The binder covers a groove between a strand and a helix, together with the neighbouring loops, on the PDZ domain of human amyloid-beta A4 precursor protein-binding family A member 1. It is an antibody Fv, and its residues are numbered sequentially along each chain. All structures and outcomes here are computed rather than measured, each effect coming from a comparison of predicted interfaces.

Target sequence: TVLIRRPDLRYQLGFSVQNGIICSLMRGGIAERGGVRVGHRIIEINGQSVVATPHEKIVHILSNAVGEIHMKTMPA

Starting Fv: VH: QVQLQQSGDDLVKPGASVKLSCKASGYTFTFYAMDWIKQRPGQGLEWIGRIVPDKGLTYYNEIFKGKATLTVDISSSTAYIQLSSLSSEDSAVYFCARYELLNLRMDYWGQGTSVTVSS VL: DIQMTQSPASLSASVGETVTITCRTSGDILDALAWYQQKQGKSPQLLVYNANNLADGVPSRFSGSGSVTQYTLKISSLQPEDFGNYYCQHNSPSTGTFGGGTKVEIK

The two are predicted to dock like this:
């Protein structure tokens, strides 16, 4: 389980996603501090499964997320 | 299939304004931002600004403030740039490009619209 | 404001050679750097994002590297279709600054 605290949209989340898989991670950013790891697949965001969710919707959800962001990930 | 179809080339007089369009298809328009880029003949790329359709947010390169105005029509999935007080320095190709906020990239580009300002 | 300095401005190379293009930034951009290819008369196309992620459909002979203030695009085994202009770009939520470009000519 990963917890990211994003105070507002001015803060970069600090990770990139392609088709549900985390592909890059900003050094020292809020995602790294929250436990995000490159190569892991995102399976849940704030209690909602994203396993079957299209890429563009995952990107949209994450782009607009603020506050406490709880994710479940697994090694891909 | 993602497509950005830009409006046709324009020949305009100095001092006039022009409004260029970029019609998006093949994706959910409100999920992405749209950037505009200027390229003068034989020159490099110059970022004009970004509009985030679902938030109504716009960001401009400082040198284009007062020159360019970015808008969208969500119902038609179309982005616009209006260029005012045209001069010869505004003669260029103008591109729209889809910007993916999370991944910080411009992944799809329109074909470009050539604006020629002639006296 | 982040300044982007791209070098060289132009280069010539033979098919099969390896070339490197450099982009230097005036401050740490935390790997938020993309590379684009523009062939004459065409729109730019994304090659690399976040410094080292290859965009879908881009041949593996392209690679990006670097960190902090210095970034490179490497083209291994240069092909005839690779000639054109290359641009680095710093992206943030509110900016999209381009480097000055590099023209790659094939001998």
């Amino acid at each position: 389980t990963v917890l990211i605290r994003r105070p507002d949209l001015r803060y970069q989340l600090g990770f990139s996603v392609q088709n549900g898989i985390i592909c890059s991670l900003m050094r020292g950013g809020i995602a790294e501090r929250g436990g995000v790891r490159v190569g892991h697949r995102i399976i849940e965001i704030n209690g909602q499964s994203v396993v079957a969710t299209p890429h563009e919707k995952i990107v949209h959800i994450l782009s607009n997320a603020v506050g406490e962001i709880h994710m479940k990930t697994m090694p891909a | 299939q993602v497509q950005l179809q830009q409006s046709g080339d324009d020949l305009v007089k100095p001092g006039a304004s022009v409004k260029l369009s970029c019609k998006a298809s093949g994706y959910t328009f409100t999920f992405y931002a749209m950037d505009w880029i200027k390229q003068r003949p034989g020159q490099g790329l110059e970022w004009i600004g970004r509009i985030v359709p679902d938030k109504g947010l716009t960001y401009y390169n400082e040198i284009f403030k007062g020159k360019a105005t970015l808008t969208v029509d969500i119902s038609s999935s179309t982005a616009y740039i209006q260029l005012s007080s045209l001069s010869s320095e505004d003669s260029a190709v103008y591109f729209c490009a889809r910007y993916e906020l999370l991944n910080l990239r411009m992944d799809y580009w329109g074909q470009g619209t050539s604006v020629t300002v002639s006296s | 404001d982040i300044q982007m300095t791209q070098s060289p401005a132009s280069l010539s190379a033979s098919v099969g050679e390896t070339v490197t293009i450099t982009c230097r930034t005036s401050g740490d951009i935390l790997d938020a750097l993309a590379w684009y290819q523009q062939k004459q008369g065409k729109s730019p196309q994304l090659l690399v994002y976040n410094a080292n992620n290859l965009a879908d459909g881009v041949p593996s002979r392209f690679s990006g590297s670097g960190s902090v203030t210095q970034y490179t695009l490497k083209i291994s085994s240069l092909q005839p279709e690779d000639f054109g202009n290359y641009y680095c770009q710093h992206n943030s939520p509110s900016t999209g600054t381009f480097g000055g470009g590099t023209k790659v000519e094939i001998k």

Binder residues carry the prefix VH or VL, and unprefixed residues belong to the target. At the outset, CDR-H3 lies between the strand bearing Ser16 and Val17 and the helix running from His55 to Asn64. CDR-H1 and CDR-H2 meet that helix, while VL reaches Gln12, Ser16, Cys23, Ser24 and Met26. Each mutant is built on, and compared with, the best design so far, called the incumbent.

The first mutant combines VH Leu101Arg and VH Leu102Val in CDR-H3. VH Leu101 only grazes Ser63, whereas VH Leu102 rests against Leu13, Val17, Val59 and Leu62 and hydrogen-bonds to Ser63 through its backbone. The predicted verdict is far better binding, and the mutant becomes the incumbent. The arginine lies against Ser63 and bonds to Asn64, where VH Asp54 replaces VH Lys55 as a hydrogen-bond partner. The valine keeps most of the hydrophobic contacts. A long polar side chain plausibly suits this polar end of the helix, although the two mutations cannot be credited separately.

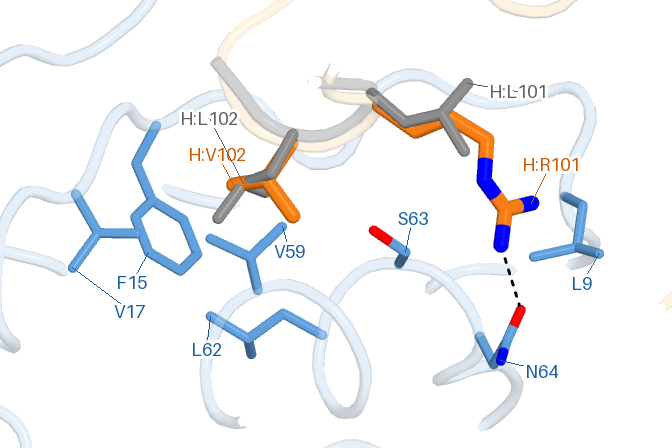
VH Leu101Arg and VH Leu102Val near Val59, Leu62, Ser63 and Asn64, with old side chains gray, new ones orange and target residues blue. Only one of the repeated predictions is pictured each time, with dashes for its possible hydrogen bonds; the text goes by what most predictions agree on, which may be fewer bonds.

VH Asp54Gln in CDR-H2 and VL Asn53Tyr in CDR-L2 replace residues that hydrogen-bond to Asn64 and Ser24, respectively. In the model, this mutant underperforms the incumbent. The glutamine finds no stable partner, and the tyrosine leans on Cys23. Losing the original bonds probably costs more than is recovered when VL Asn50 bonds to Ser24.

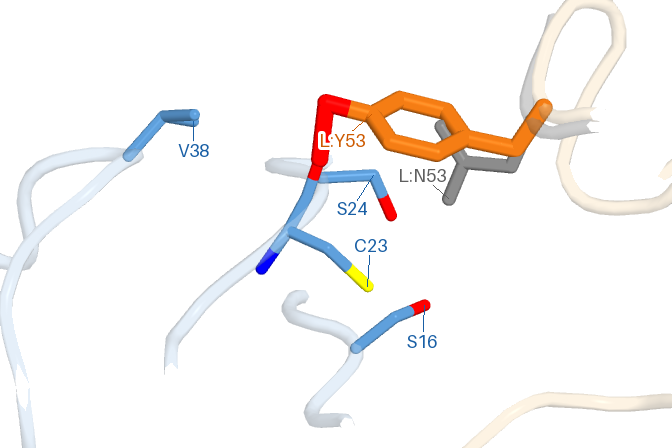
VL Asn53Tyr beside Ser16, Cys23 and Ser24.

VH Thr30Ala and VH Asp54Thr alter a CDR-H1 residue that skims His60 and, again, the partner of Asn64. Introducing them leaves predicted affinity about the same, so the incumbent stays. Both new residues merely brush His60, suggesting that the aspartate's bond to Asn64 is dispensable.

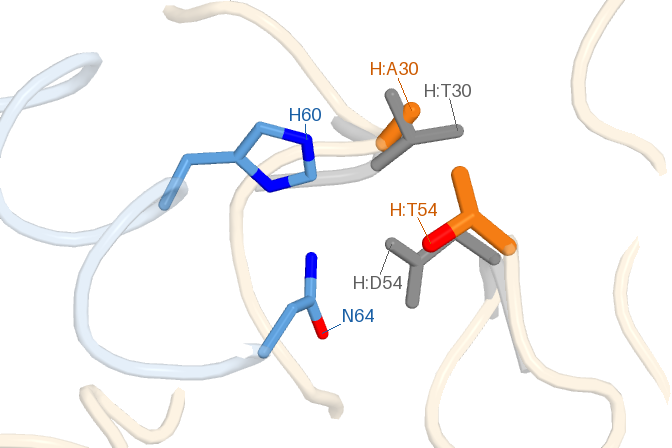
VH Thr30Ala and VH Asp54Thr with His60 and Asn64.

VH Phe31Met changes a CDR-H1 ring lying across Glu56, Lys57 and His60. Its companion, VH Asn103Leu, changes a CDR-H3 residue that contacts Ser16 and hydrogen-bonds to the Val17 backbone. The mutant is dropped, as it is predicted to bind far worse. Methionine keeps the helix contacts and leucine still meets Ser16, but the Val17 bond disappears, as does that between VH Arg105 and Gln18. Leucine has no amide to offer the strand, which may explain the loss.

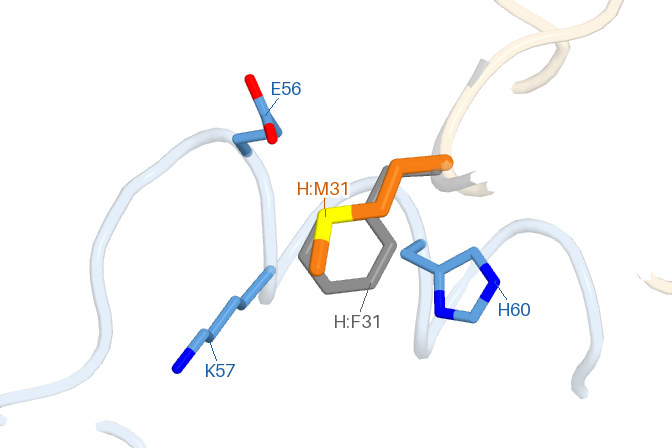
VH Phe31Met against Glu56, Lys57 and His60.

VH Arg101Phe and VH Asn103Pro act on both sides of the groove, where the arginine engages Ser63 and Asn64 and the asparagine engages Ser16 and Val17. The pair is likely a large setback. No reliable placement of the binder emerges, so its contacts are unknown. In general terms, both side chains lose their hydrogen-bonding groups, and proline may also distort the loop.

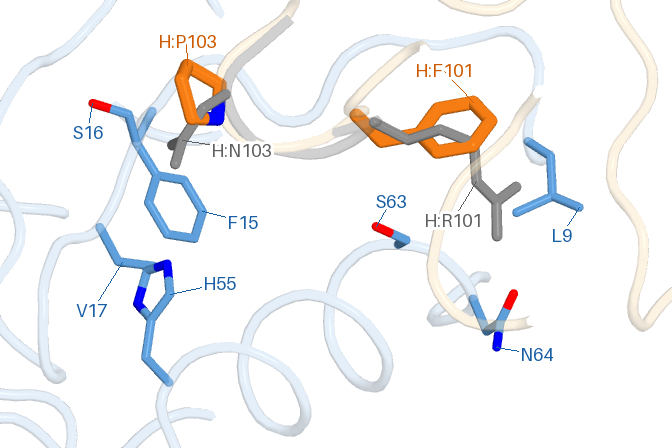
VH Arg101Phe and VH Asn103Pro with Ser16, Val17, Ser63 and Asn64.

The next mutant carries VH Leu104Phe, VL Leu30Ile and VL Asp56Tyr. VH Leu104, in CDR-H3, contacts Gln12 and Met26; VL Leu30 grazes Met26 and Arg27, and VL Asp56 grazes Gln18. Following these mutations, the modelled complex shows severely impaired binding. The phenylalanine keeps its predecessor's partners, the isoleucine meets Met26 and the tyrosine has no steady contact. Elsewhere, the bonds from VH Glu100 to His55 and from VH Arg105 to Gln18 break, perhaps because the larger ring displaces CDR-H3.

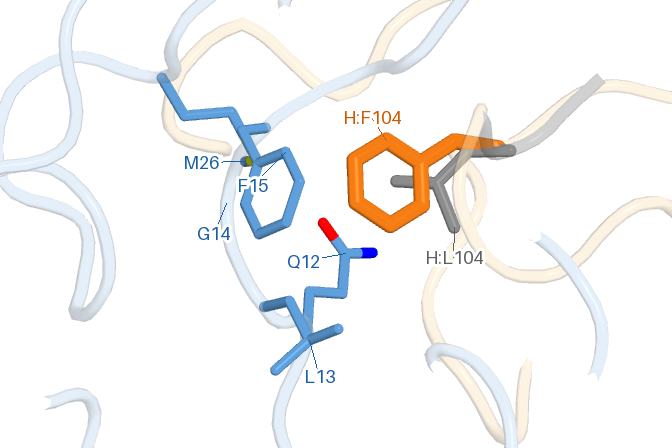
VH Leu104Phe among Gln12, Leu13, Gly14, Phe15 and Met26.

VH Phe31Ser and VH Asn103Ile revisit the ring on Glu56, Lys57 and His60 and the amide bonded to Val17. The computed verdict is far worse binding. The complex cannot be modelled with confidence, so any explanation rests on chemistry: serine offers little packing surface, and the isoleucine side chain cannot hydrogen-bond to the strand.

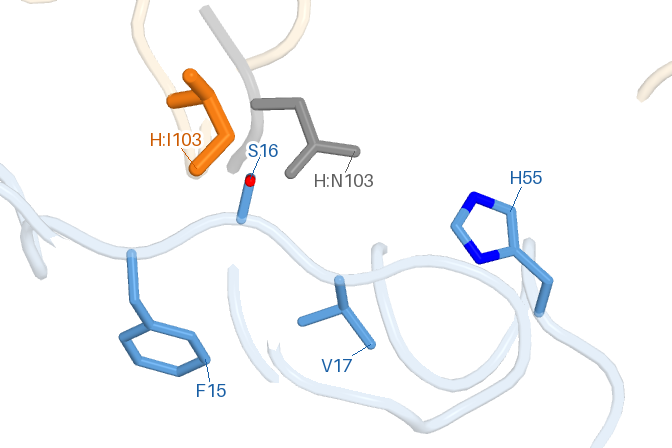
VH Asn103Ile near Phe15, Ser16, Val17 and His55.

VH Thr28Leu is paired with VL Ala32Glu. The CDR-H1 threonine bonds to Glu56 through both side chain and backbone, while the CDR-L1 alanine scarcely reaches Gln12. On assessment, the mutant falls short of the incumbent in predicted binding. Leucine retains only packing against Glu56, and the glutamate bonds to Gln12 as VH Leu104 loses contact with it. The new bond apparently fails to offset leaving Glu56 without its polar partner.

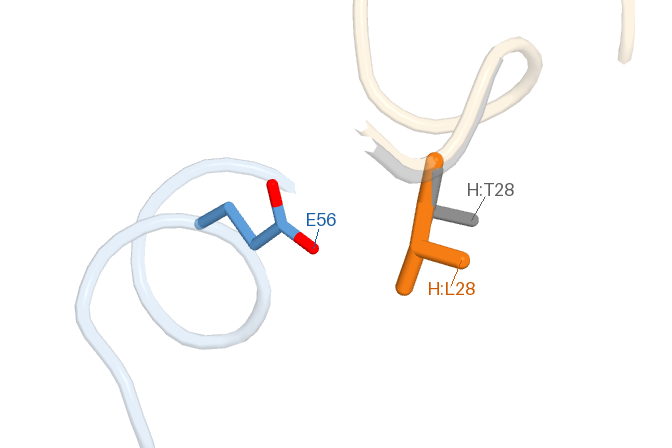
VH Thr28Leu beside Glu56.

VH Tyr32Arg and VH Leu104Ile replace a CDR-H1 ring resting on Glu56 and the leucine against Gln12 and Met26. Introducing them sharply lowers predicted affinity. The new arginine reaches Val59 and forms a salt bridge with Glu56, as does VH Arg98, but VH Thr28 loses its bonds there. The isoleucine keeps only Gln12, VH Asp54 releases Asn64, and VH Arg101 approaches the like-charged Arg6. These changes may outweigh the salt bridges, though neither mutation can be singled out.

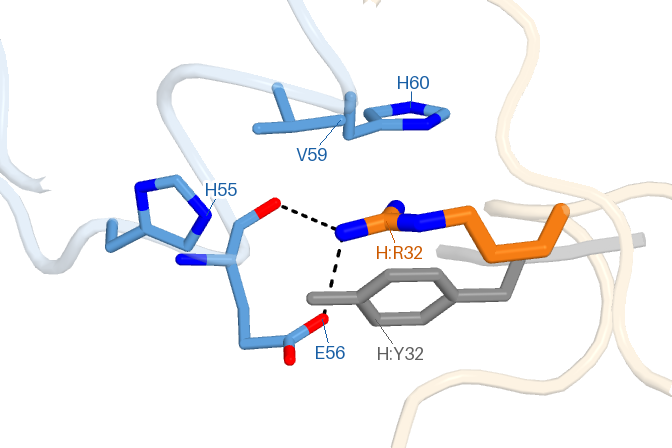
VH Tyr32Arg with His55, Glu56, Val59 and His60.

VH Phe31Tyr and VH Tyr32Leu alter adjacent rings, the first on Glu56, Lys57 and His60, the second on Glu56 alone. This mutant is predicted to bind better and is kept as the incumbent. VH Tyr31 preserves the packing and adds a bond from its backbone to His60, while VH Leu32 extends to Val59. VH Thr28 lets go of Glu56, which instead gains packing from VH Tyr27 and a salt bridge with VH Arg98. Together the mutations seem to seat CDR-H1 more snugly on the helix.

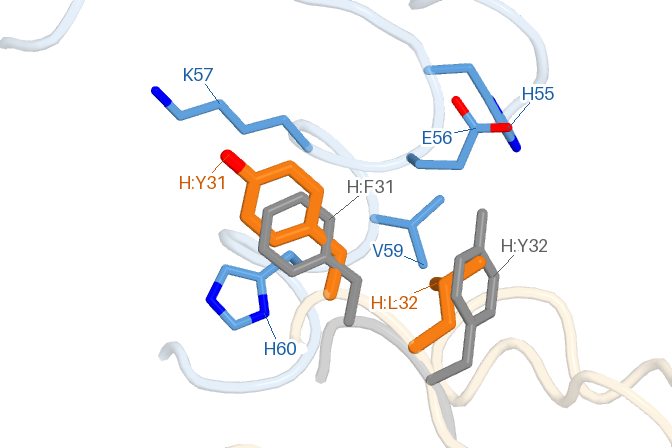
VH Phe31Tyr and VH Tyr32Leu along Glu56, Lys57, Val59 and His60.

VH Tyr27Trp and VL Asp31Trp enlarge a CDR-H1 residue against Glu56 and a CDR-L1 residue that brushes Arg27. The combination is likely neutral and is not retained. VH Trp27 stays on Glu56, and VL Trp31 meets Met26 as VL Leu30 leaves it, so one contact may simply substitute for another.

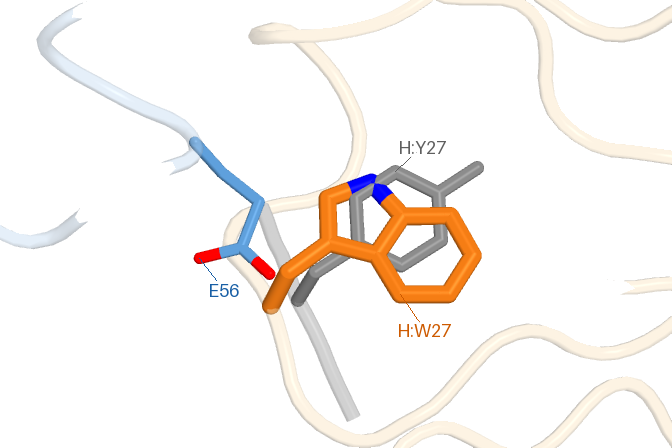
VH Tyr27Trp next to Glu56.

VH Glu100Leu, VH Asn103Leu and VL Pro93Val come together. The glutamate bonds to His55 and contacts Val59, the asparagine bonds to Val17, and the CDR-L3 proline skims Leu9 and Arg10. With these mutations, the complex shows greatly weakened binding in the model. Both leucines touch Val59 and the valine meets Arg10, but the original bonds to His55 and Val17 are gone. Although VH Arg105 now bonds to Ser16 and Val17, nonpolar packing appears a poor substitute for those polar contacts.

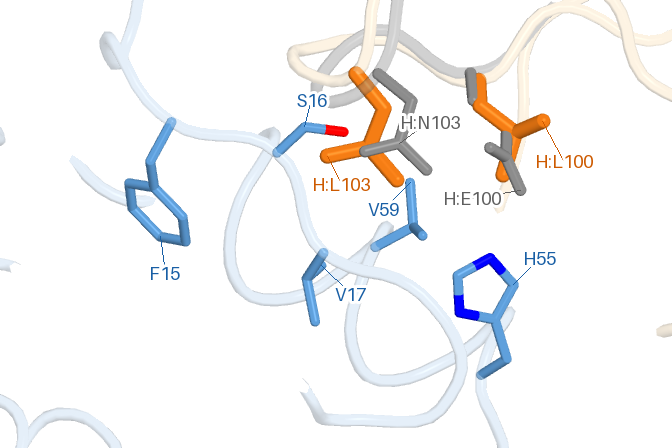
VH Glu100Leu and VH Asn103Leu with Ser16, Val17, His55 and Val59.

VH Asn103Tyr and VL Asp31Glu change the partner of Ser16 and Val17 and the aspartate at the edge of Arg27. The prediction is for far worse binding. No dependable arrangement of the complex is found, leaving the cause uncertain, but a bulky ring may not fit where the short amide meets the strand.

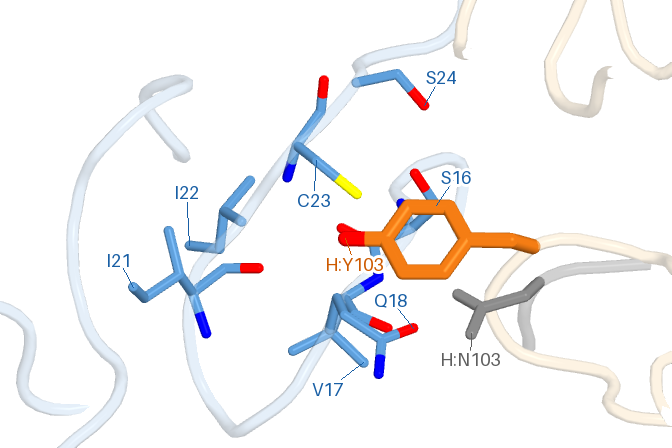
VH Asn103Tyr, laid onto the incumbent's pose, near Ser16, Val17, Gln18 and Cys23.

VH Tyr27Trp now accompanies VL Leu30Glu; the original residues rest on Glu56 and Met26, respectively. As modelled, the mutant performs like the incumbent, which remains in place. Each new side chain keeps the same partner, while VH Arg101 trades its Asn64 bond for one to the Ser63 backbone and VL Asn53 loses its Ser24 bond. The rearrangements seem roughly to balance.

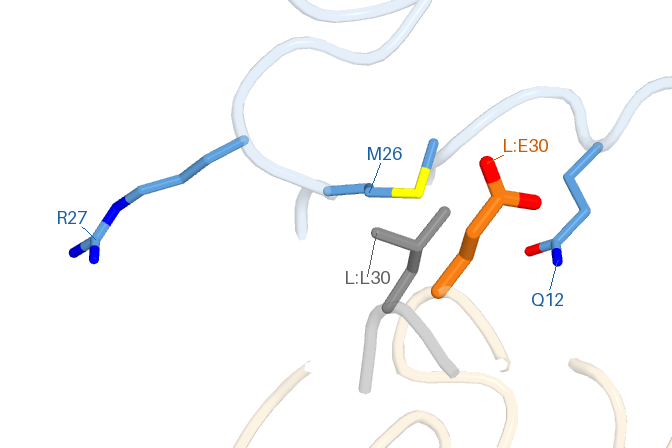
VL Leu30Glu beside Gln12, Met26 and Arg27.

VH Tyr31Asn and VH Asn103Lys replace the ring spanning Glu56, Lys57 and His60 and the amide facing Val17. Introducing them greatly reduces expected affinity. The binder's position is too uncertain for contacts to be read. Lysine can donate hydrogen bonds, but its length and charge may be unsuitable here, and loss of the aromatic ring could also contribute.

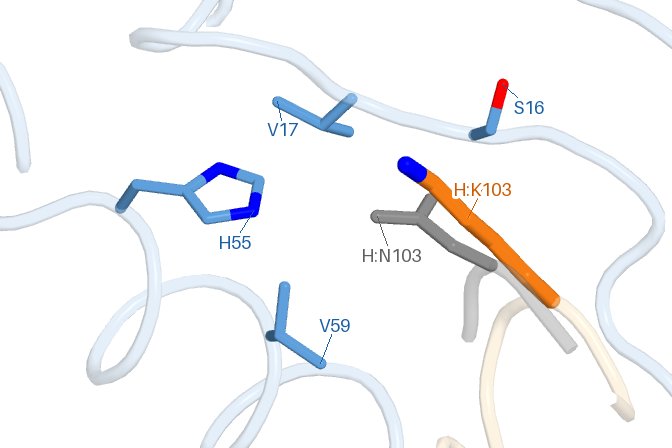
VH Asn103Lys among Ser16, Val17, His55 and Val59.

VH Arg101Tyr and VL Asp31Ile alter the residue engaging Ser63 and Asn64 and the one grazing Arg27. The mutant is predicted to bind worse and is set aside. The tyrosine keeps Ser63 and bonds to Arg6 and the Leu9 backbone, while VH Lys55 takes over Asn64. The isoleucine replaces VL Leu30 against Met26. These contacts look reasonable and do not explain the decline.

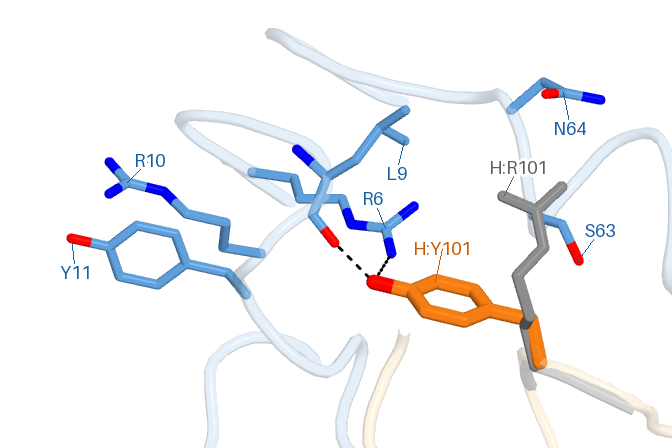
VH Arg101Tyr with Arg6, Leu9, Ser63 and Asn64.

VL Leu30Glu, VL Asp31Trp and VL Pro93Met change the leucine on Met26, the aspartate skimming Arg27 and the proline just reaching Leu9 and Arg10. The set is likely an improvement and becomes the incumbent. The tryptophan spreads over Gly14, Phe15, Ser24, Leu25 and Met26, both it and the glutamate hydrogen-bond to Gln12, and the methionine lies against Leu9 and Arg10. Both CDR-L1 mutations appear separately in earlier, neutral mutants, so the gain may reflect their cooperation, the methionine, or both.

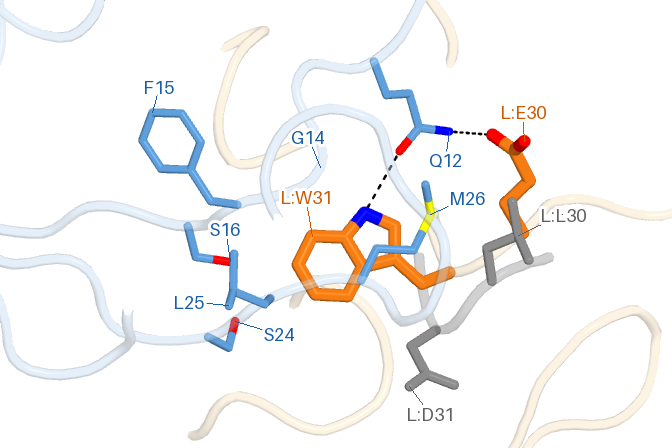
VL Leu30Glu and VL Asp31Trp near Gln12, Gly14, Phe15, Ser24, Leu25 and Met26.

This incumbent is the best design overall, with a confidently modelled interface and far better predicted binding than the starting Fv. It carries VH Phe31Tyr, VH Tyr32Leu, VH Leu101Arg, VH Leu102Val, VL Leu30Glu, VL Asp31Trp and VL Pro93Met.

Final Fv: VH: QVQLQQSGDDLVKPGASVKLSCKASGYTFTYLAMDWIKQRPGQGLEWIGRIVPDKGLTYYNEIFKGKATLTVDISSSTAYIQLSSLSSEDSAVYFCARYERVNLRMDYWGQGTSVTVSS VL: DIQMTQSPASLSASVGETVTITCRTSGDIEWALAWYQQKQGKSPQLLVYNANNLADGVPSRFSGSGSVTQYTLKISSLQPEDFGNYYCQHNSMSTGTFGGGTKVEIK

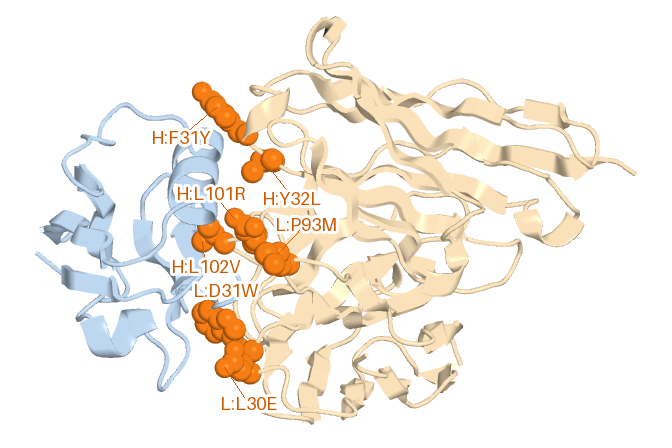
The whole final complex, with the target pale blue, the binder pale orange and side chains that differ from the start as orange spheres.

The predictions favor a binder whose CDR-H3 places a compact hydrophobic residue, VH Val102, against Val59 and Leu62 and surrounds it with polar partners: VH Glu100 for His55, VH Arg101 for Ser63, VH Asn103 for the Val17 backbone and VH Arg105 for Gln18. Along the helix, they favor an aromatic ring at VH 31 beside leucine at VH 32, with VH Arg98 answering the charge of Glu56. Across the groove, they favor tryptophan at VL 31 in combination with glutamate at VL 30 and methionine at VL 93, which together supply broad packing and hydrogen bonds to Gln12.

The change most consistently disfavored is replacement of VH Asn103: every mutant lacking it is predicted to bind far worse, although each also carries another mutation. With the same caveat, the predictions argue against nonaromatic residues at VH 31, aromatic ones at VH 101, and phenylalanine or isoleucine at VH 104. New contacts, even salt bridges, do not guarantee better predicted binding, particularly when existing hydrogen bonds are lost in making them.